The binder covered a patch of the DUF1488 domain-containing protein where strands, short helical segments and loops meet. Much of this surface was polar, with serines, arginines, a glutamate-bearing loop and exposed backbone groups, while isoleucine side chains supplied hydrophobic footing. The structures were modeled and the outcomes computed, so every effect on binding should be read as a prediction rather than a measurement.

Target sequence: MPLTSGRFIGHEQDRGIIQFSMHDGAKEIPCAISTSAMDDLERGPQTRPEHREAQFTRLRDRIETRAASKYSACEFEGTPPGIVLRSIDFRG

Starting binder, a minibinder of 65 residues: MPLLARLERLLRAGRIRAARRVHFRIMRRLGYTDAEAQDVWDTANRSTESGQRELAIILRRLIAQ

Predicted structure:
């Protein structure tokens, strides 16, 4: 069951996460990636909050590919259940 | 898994600083960096009972890998 792209939702600064969506057919799947994971993927300094959407867009293919793999493995968390990506999800 | 059970007990007791120390010990034993451990700690929504249960679930998955 492939997930398809959704949209950028926002930056929850208190927890250091970027919220976005993906779709499983008609079903909207809540997703998130930590800002630490994004900075690690770019191997750069801490990105300023106003640049996080552009950063997400640059990394989108890698982020969505990993989200799809966790979805297929049923590695859900949260209420409602969704996918959360962290630095540990991109090791290697 | 004694450390995970200890973490769960400390979280239920509201002993958040002690729970954090056990979390980092678990993550280090699994071979993760302190930065990776902090990322999990910060993003797990520990302020709620459901988030505390989710942290334990996350760690249990990592242990099983």
């Amino acid at each position: 069951m492939p997930l398809t792209s959704g949209r950028f939702i926002g930056h929850e600064q208190d927890r250091g996460i970027i919220q976005f969506s993906m779709h499983d057919g008609a079903k909207e799947i809540p997703c998130a990636i930590s800002t630490s994971a994004m900075d690690d993927l770019e191997r750069g300094p801490q990105t300023r909050p106003e640049h996080r959407e552009a950063q997400f867009t640059r990394l989108r293919d890698r982020i969505e590919t990993r989200a799809a793999s966790k979805y297929s493995a049923c590695e859900f968390e949260g209420t409602p259940p969704g996918i959360v990506l962290r630095s540990i999800d991109f090791r290697g | 898994m004694p450390l995970l059970a200890r973490l769960e007990r400390l979280l239920r007791a509201g002993r958040i600083r002690a729970a954090r120390r056990v979390h980092f010990r678990i993550m280090r034993r699994l071979g993760y960096t302190d930065a990776e451990a902090q990322d999990v700690w910060d993003t797990a929504n520990r302020s709620t009972e459901s988030g505390q249960r989710e942290l334990a679930i996350i760690l249990r998955r990592l242990i099983a890998q």

In the starting model, the binder's third helix lay against target Arg15, Ile17, Ser34, Ser36 and the stretch from Arg86 to Ile88. The preceding loop met target Ile88 and Arg91, and the fourth helix followed the target loop from Glu75 to Gly78. Each variant carried replacements in the binder and was compared with the reference, the best design up to that point, beginning with the starting sequence.

## Asparagine at positions 42 and 54

With asparagine in place of both Asp42 in the third helix and Glu54 in the fourth, the variant scored about level with the reference, which was retained. Position 42 only grazed target Arg15 with either side chain. Asn54 kept the glutamate's contact with target Glu77 and its hydrogen bond to the backbone of target Gly78, while removing a close pairing of negative charges. Elsewhere, binder Gly31 lost its backbone hydrogen bond to target Arg91. These effects may have offset one another, or each may have been small.

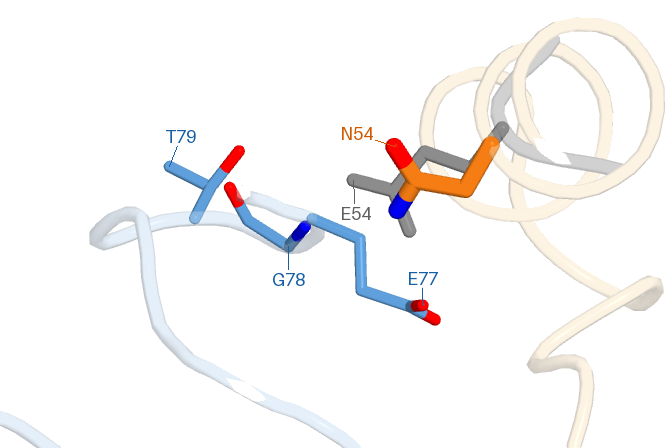
Asparagine (orange) in place of Glu54 (gray), with target Glu77, Gly78 and Thr79 in blue. These views use one predicted model apiece and draw its polar contacts as dashes; the description keeps to bonds found in a majority of the models.

## Tryptophan at position 61

Tryptophan in place of Arg61, in the fourth helix, was strongly disfavored by the calculation and was not kept. The arginine had rested against target Glu75 and hydrogen-bonded to the backbone of target Phe76. Tryptophan preserved the packing but lost the bond, probably because its rigid ring could not position a donor as the long, flexible arginine had.

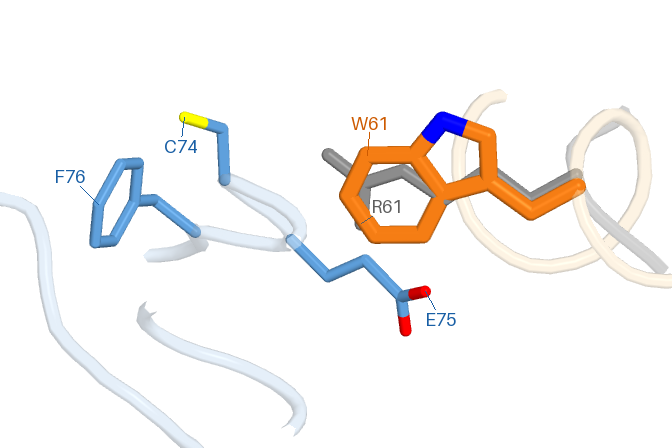
Tryptophan in place of Arg61, beside target Cys74, Glu75 and Phe76.

## Arginine at 42 and valine at 58

A variant combining arginine in place of Asp42 with valine in place of Ile58 was more likely to bind, by the model, and became the reference. Where the aspartate had hardly reached target Arg15, Arg42 lay against it and formed a hydrogen bond to the backbone of target Gln13. In the fourth helix, Val58 gave up the isoleucine's packing against target Glu77 and only brushed that residue and target Arg86. The arginine's new contacts offered the more obvious explanation, although this comparison did not separate the two replacements.

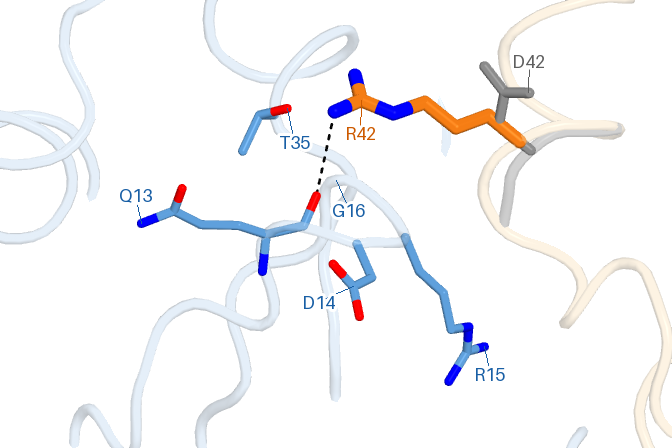
Arginine in place of Asp42, with target Gln13, Asp14, Arg15, Gly16 and Thr35.

## Isoleucine at position 42

Isoleucine in place of Arg42 scored below the reference, so the arginine stayed. The hydrogen bond to target Gln13 disappeared, and contact with target Arg15 became marginal again. Aspartate, asparagine and isoleucine had all barely reached this part of the target, which suggested that the position benefited from a long side chain ending in a hydrogen-bond donor.

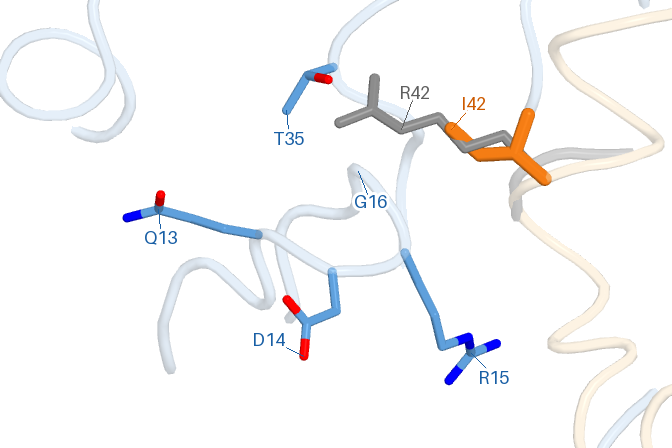
Isoleucine in place of Arg42, near the target segment from Gln13 to Gly16 and target Thr35.

## Aspartate at position 54

The calculation favored aspartate in place of Glu54, and this variant became the reference. Shorter by a methylene group, the aspartate still touched target Glu77 and bonded to the backbone of target Gly78. It no longer packed against that glycine, and its charge was no longer close to that of target Glu77. Reduced repulsion was a doubtful explanation on its own, since the earlier variant containing neutral Asn54 had brought no gain. A shorter side chain may simply have suited the backbone bond.

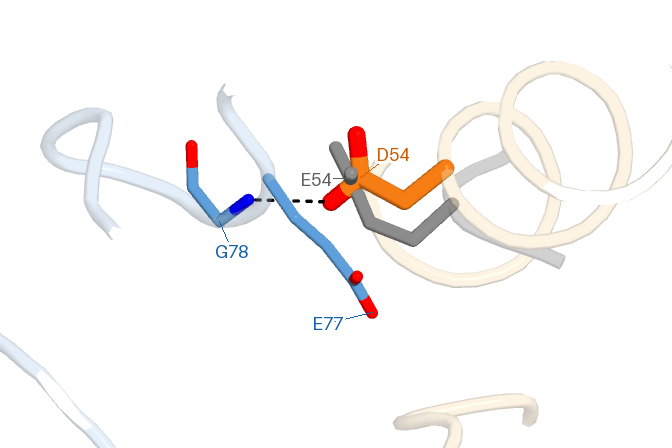
Aspartate in place of Glu54, next to target Glu77 and Gly78.

## Proline at position 46

Proline in place of Arg46, in the loop between the third and fourth helices, was predicted to stabilize the complex and was carried forward. Neither residue made a lasting contact with the target. Binder Asp54 meanwhile lost its packing against target Glu77, and their negative charges drew close, so the contacts did not account for the gain. Proline restricts backbone rotation and may have helped to hold the loop in a suitable shape.

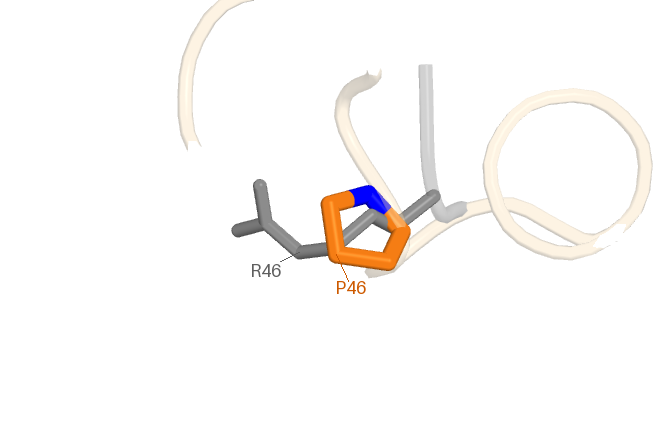
Proline in place of Arg46, with no target residue near enough to be drawn.

## Glutamate at 6 and valine at 44

Glutamate in place of Arg6, together with valine in place of Ala44, left the prediction essentially unchanged, and neither was adopted. Position 6, in the first helix, had no persistent target contact with either charge. In the third helix, Ala44 had skimmed target Arg86, and valine added only a similarly faint contact with target Glu77. Binder Thr43 lost its packing against target Ser34, without evident net cost.

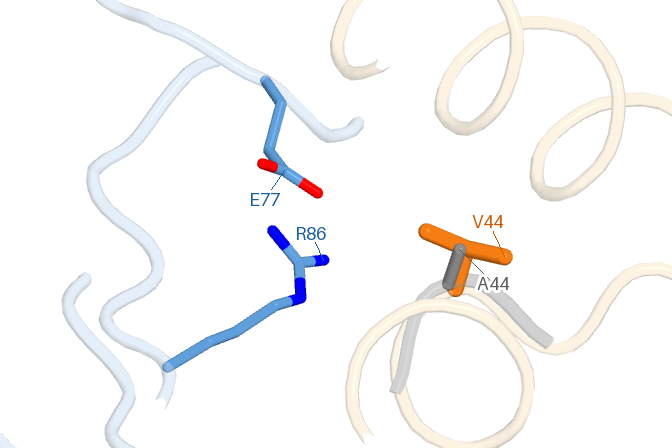
Valine in place of Ala44, with target Glu77 and Arg86.

## Aspartate at position 43

With aspartate in place of Thr43, in the third helix, the design was far less likely to bind, by the model, and was set aside. The threonine had fitted against target Ile17 and Ser34, hydrogen-bonded to target Arg86 and made a backbone hydrogen bond with target Arg15. The variant could not be placed reliably on the target, so its contacts were unknown. A carboxylate is costly to remove from water and probably suited this partly hydrophobic site poorly, despite the nearby arginines.

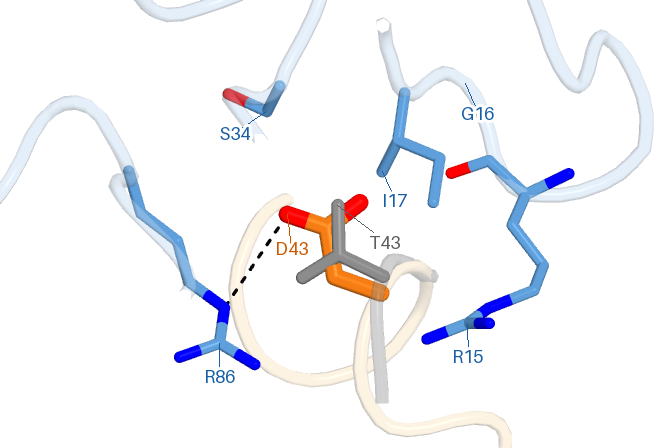
Aspartate in place of Thr43, among target Arg15, Gly16, Ile17, Ser34 and Arg86.

## Asparagine at position 54

Asparagine in place of Asp54 was neither favored nor disfavored, and the reference kept its aspartate. The amide maintained the bond to the backbone of target Gly78, packed against target Glu77 and removed the close approach of like charges. Negative charge at this position therefore appeared to be neither necessary nor very costly.

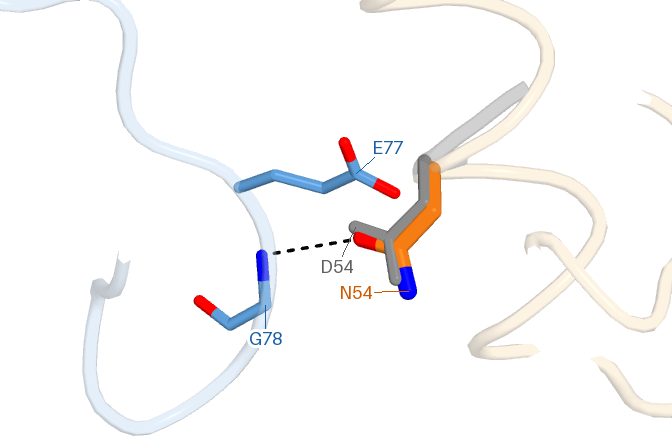
Asparagine in place of Asp54, beside target Glu77 and Gly78.

## Phenylalanine at position 62

Phenylalanine in place of Leu62, near the end of the fourth helix, was predicted to destabilize the complex, and leucine was retained. Both side chains leaned on target Ile88, so no change of partner explained the result. The larger, flat ring may have fitted the branched isoleucine less well.

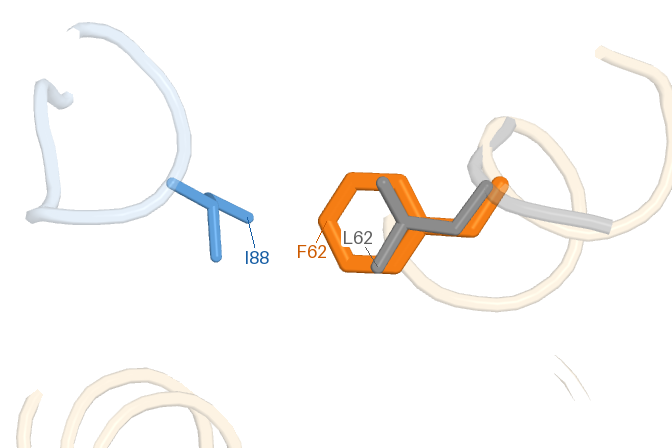
Phenylalanine in place of Leu62, with target Ile88.

## Tyrosine at position 45

The variant with tyrosine in place of Asn45, in the loop after the third helix, scored about the same as the reference and was not taken further. Asparagine had lain against target Arg15, and tyrosine extended that contact to target Asp14. Covering more of these charged residues seemed to offer little net benefit.

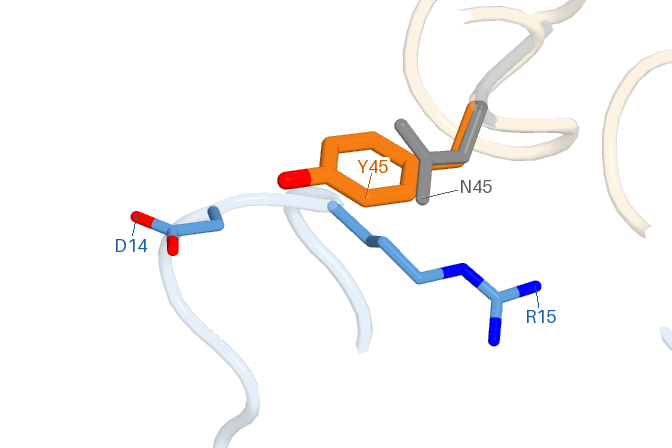
Tyrosine in place of Asn45, alongside target Asp14 and Arg15.

## Glutamate at 39 and valine at 61

Glutamate in place of Asp39, paired with valine in place of Arg61, scored far below the reference, which stood. From the third helix, Asp39 had hydrogen-bonded to target Ser34 and Ser87, including the latter's backbone, and rested against target Ser36. The model found no dependable binding arrangement for the variant. Glutamate may have been too long for the serine site, and valine too short to reach target Glu75 and Phe76 as arginine had, but the loss could not be apportioned between them.

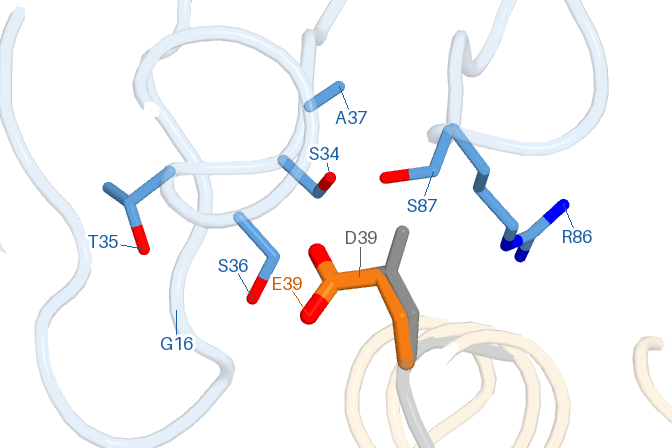
Glutamate in place of Asp39, with the variant laid onto the reference pose near target Ser34, Ser36, Arg86 and Ser87.

## Lysine at position 54

By the model, lysine in place of Asp54 made the design less likely to bind, and it was not kept. Although lysine touched the oppositely charged target Glu77, it lost the hydrogen bond to the backbone of target Gly78 and brought its positive charge near target Arg15. Glutamate, aspartate and asparagine had all made that bond, suggesting that it mattered more than complementing the neighboring charge.

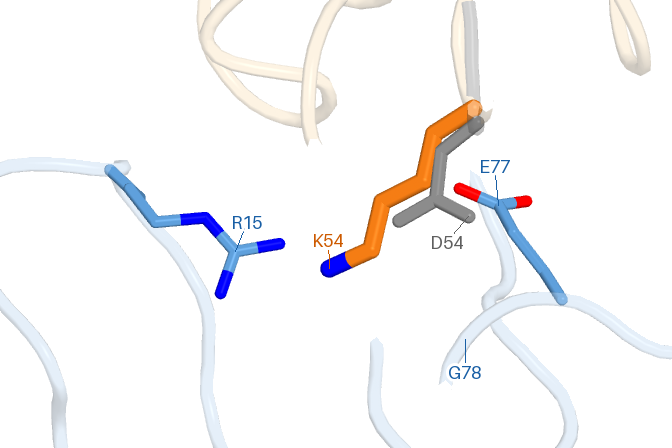
Lysine in place of Asp54, with target Arg15, Glu77 and Gly78.

## Arginine at 58 and glutamate at 62

Arginine in place of Val58 and glutamate in place of Leu62 were together predicted to destabilize the complex severely, and both were dropped. Unlike the small valine, Arg58 reached target Ile88, but its charge came close to target Lys70 and Arg86. Glu62 kept only a trace of the leucine's contact with target Ile88, while binder Glu36 gained packing against target Arg91. Charge repulsion and lost hydrophobic contact could each have contributed.

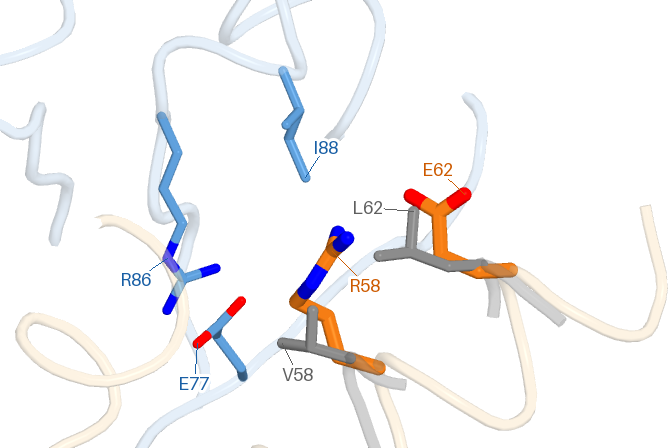
Arginine in place of Val58 and glutamate in place of Leu62, with target Glu77, Arg86 and Ile88.

## Lysine at 61 and phenylalanine at 62

The calculation strongly disfavored lysine in place of Arg61 combined with phenylalanine in place of Leu62, leaving the reference unchanged. Lysine preserved the bond to the backbone of target Phe76 but lost the packing against target Glu75. Phe62 still met target Ile88, and binder Val58 settled against target Glu77. Because phenylalanine alone had cost less, lysine probably added to the penalty, perhaps because it lacks arginine's broad guanidinium group.

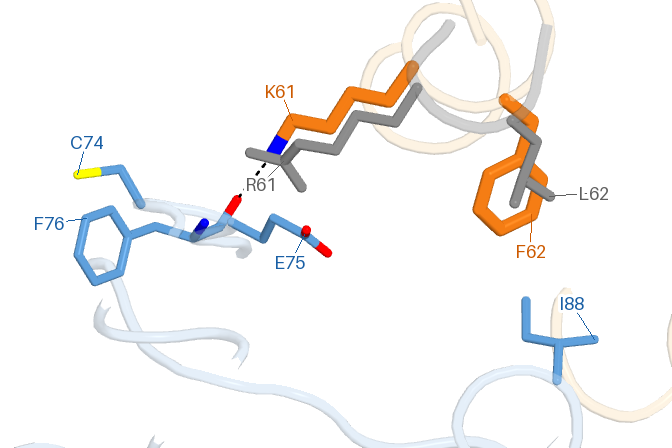
Lysine in place of Arg61 and phenylalanine in place of Leu62, with target Cys74, Glu75, Phe76 and Ile88.

## Lysine at position 43

With lysine in place of Thr43, the variant scored far below the reference and was discarded. Its position on the target was too uncertain for contacts to be assigned. The long, positive side chain probably could not fit where threonine had met target Ile17 and Ser34, and it may also have been repelled by target Arg86.

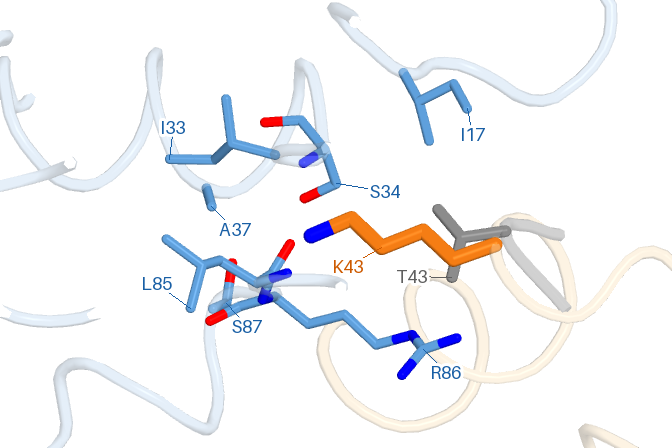
Lysine in place of Thr43, with the variant superimposed on the reference pose near target Ile17, Ser34, Leu85 and Arg86.

## Leucine at 39 and tyrosine at 43

Leucine in place of Asp39 with tyrosine in place of Thr43 was heavily disfavored by the calculation, and the reference was retained. No trustworthy model of the bound variant emerged. A leucine side chain cannot reproduce the aspartate's hydrogen bonds to target Ser34 and Ser87, and tyrosine was probably too bulky for the threonine's site by target Ile17. Either replacement, or both, could have been responsible.

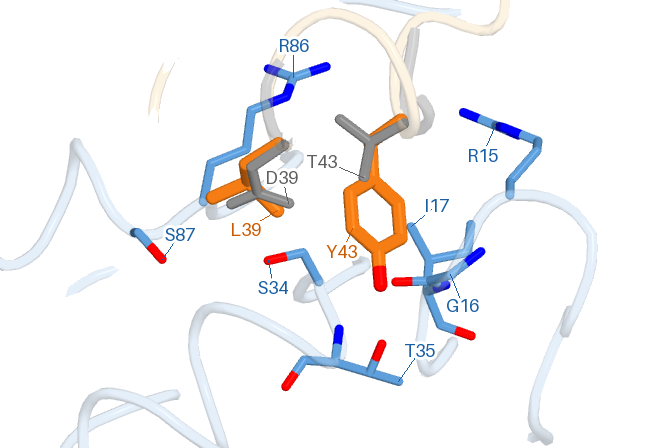
Tyrosine in place of Thr43 and leucine in place of Asp39, laid onto the reference pose with target Arg15, Ile17, Ser34, Arg86 and Ser87.

## The best design and the preferences of the target

The best design carried arginine in place of Asp42, proline in place of Arg46, aspartate in place of Glu54 and valine in place of Ile58. By the model, it was far more likely to bind than the starting design, and its interface was predicted with confidence.

Final sequence: MPLLARLERLLRAGRIRAARRVHFRIMRRLGYTDAEAQDVWRTANPSTESGQRDLAIVLRRLIAQ

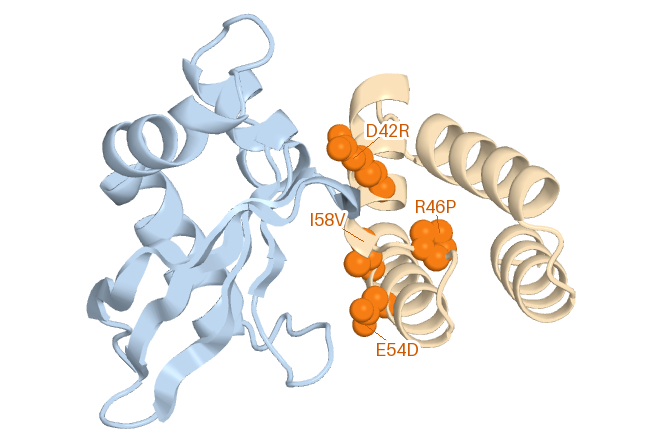
The final complex, with the target in pale blue, the binder in pale orange and the side chains that differ from the start as orange spheres.

The predictions favored a binder with short polar side chains on the third helix: Asp39 bonded to target Ser34 and Ser87, and Thr43 fitted against target Ile17 and bonded to target Arg86. The evidence was more direct for Thr43, because Asp39 was replaced only in combination. Around these residues, the calculation favored side chains that reached the target's backbone, namely arginine at 42 for target Gln13, aspartate or asparagine at 54 for target Gly78, and arginine at 61, which both bonded to target Phe76 and lay against target Glu75.

Leucine was preferred at binder position 62, against target Ile88, and proline at loop position 46, while valine at 58 was compatible with a favorable prediction. Binder Tyr32 and Glu36 covered target Ile88 and Arg91, with Glu36 forming a salt bridge to the arginine, but neither was varied. The predictions argued against either charge at position 43, lysine at 54, tryptophan and probably lysine at 61, an aromatic ring at 62, and charged side chains introduced together at 58 and 62.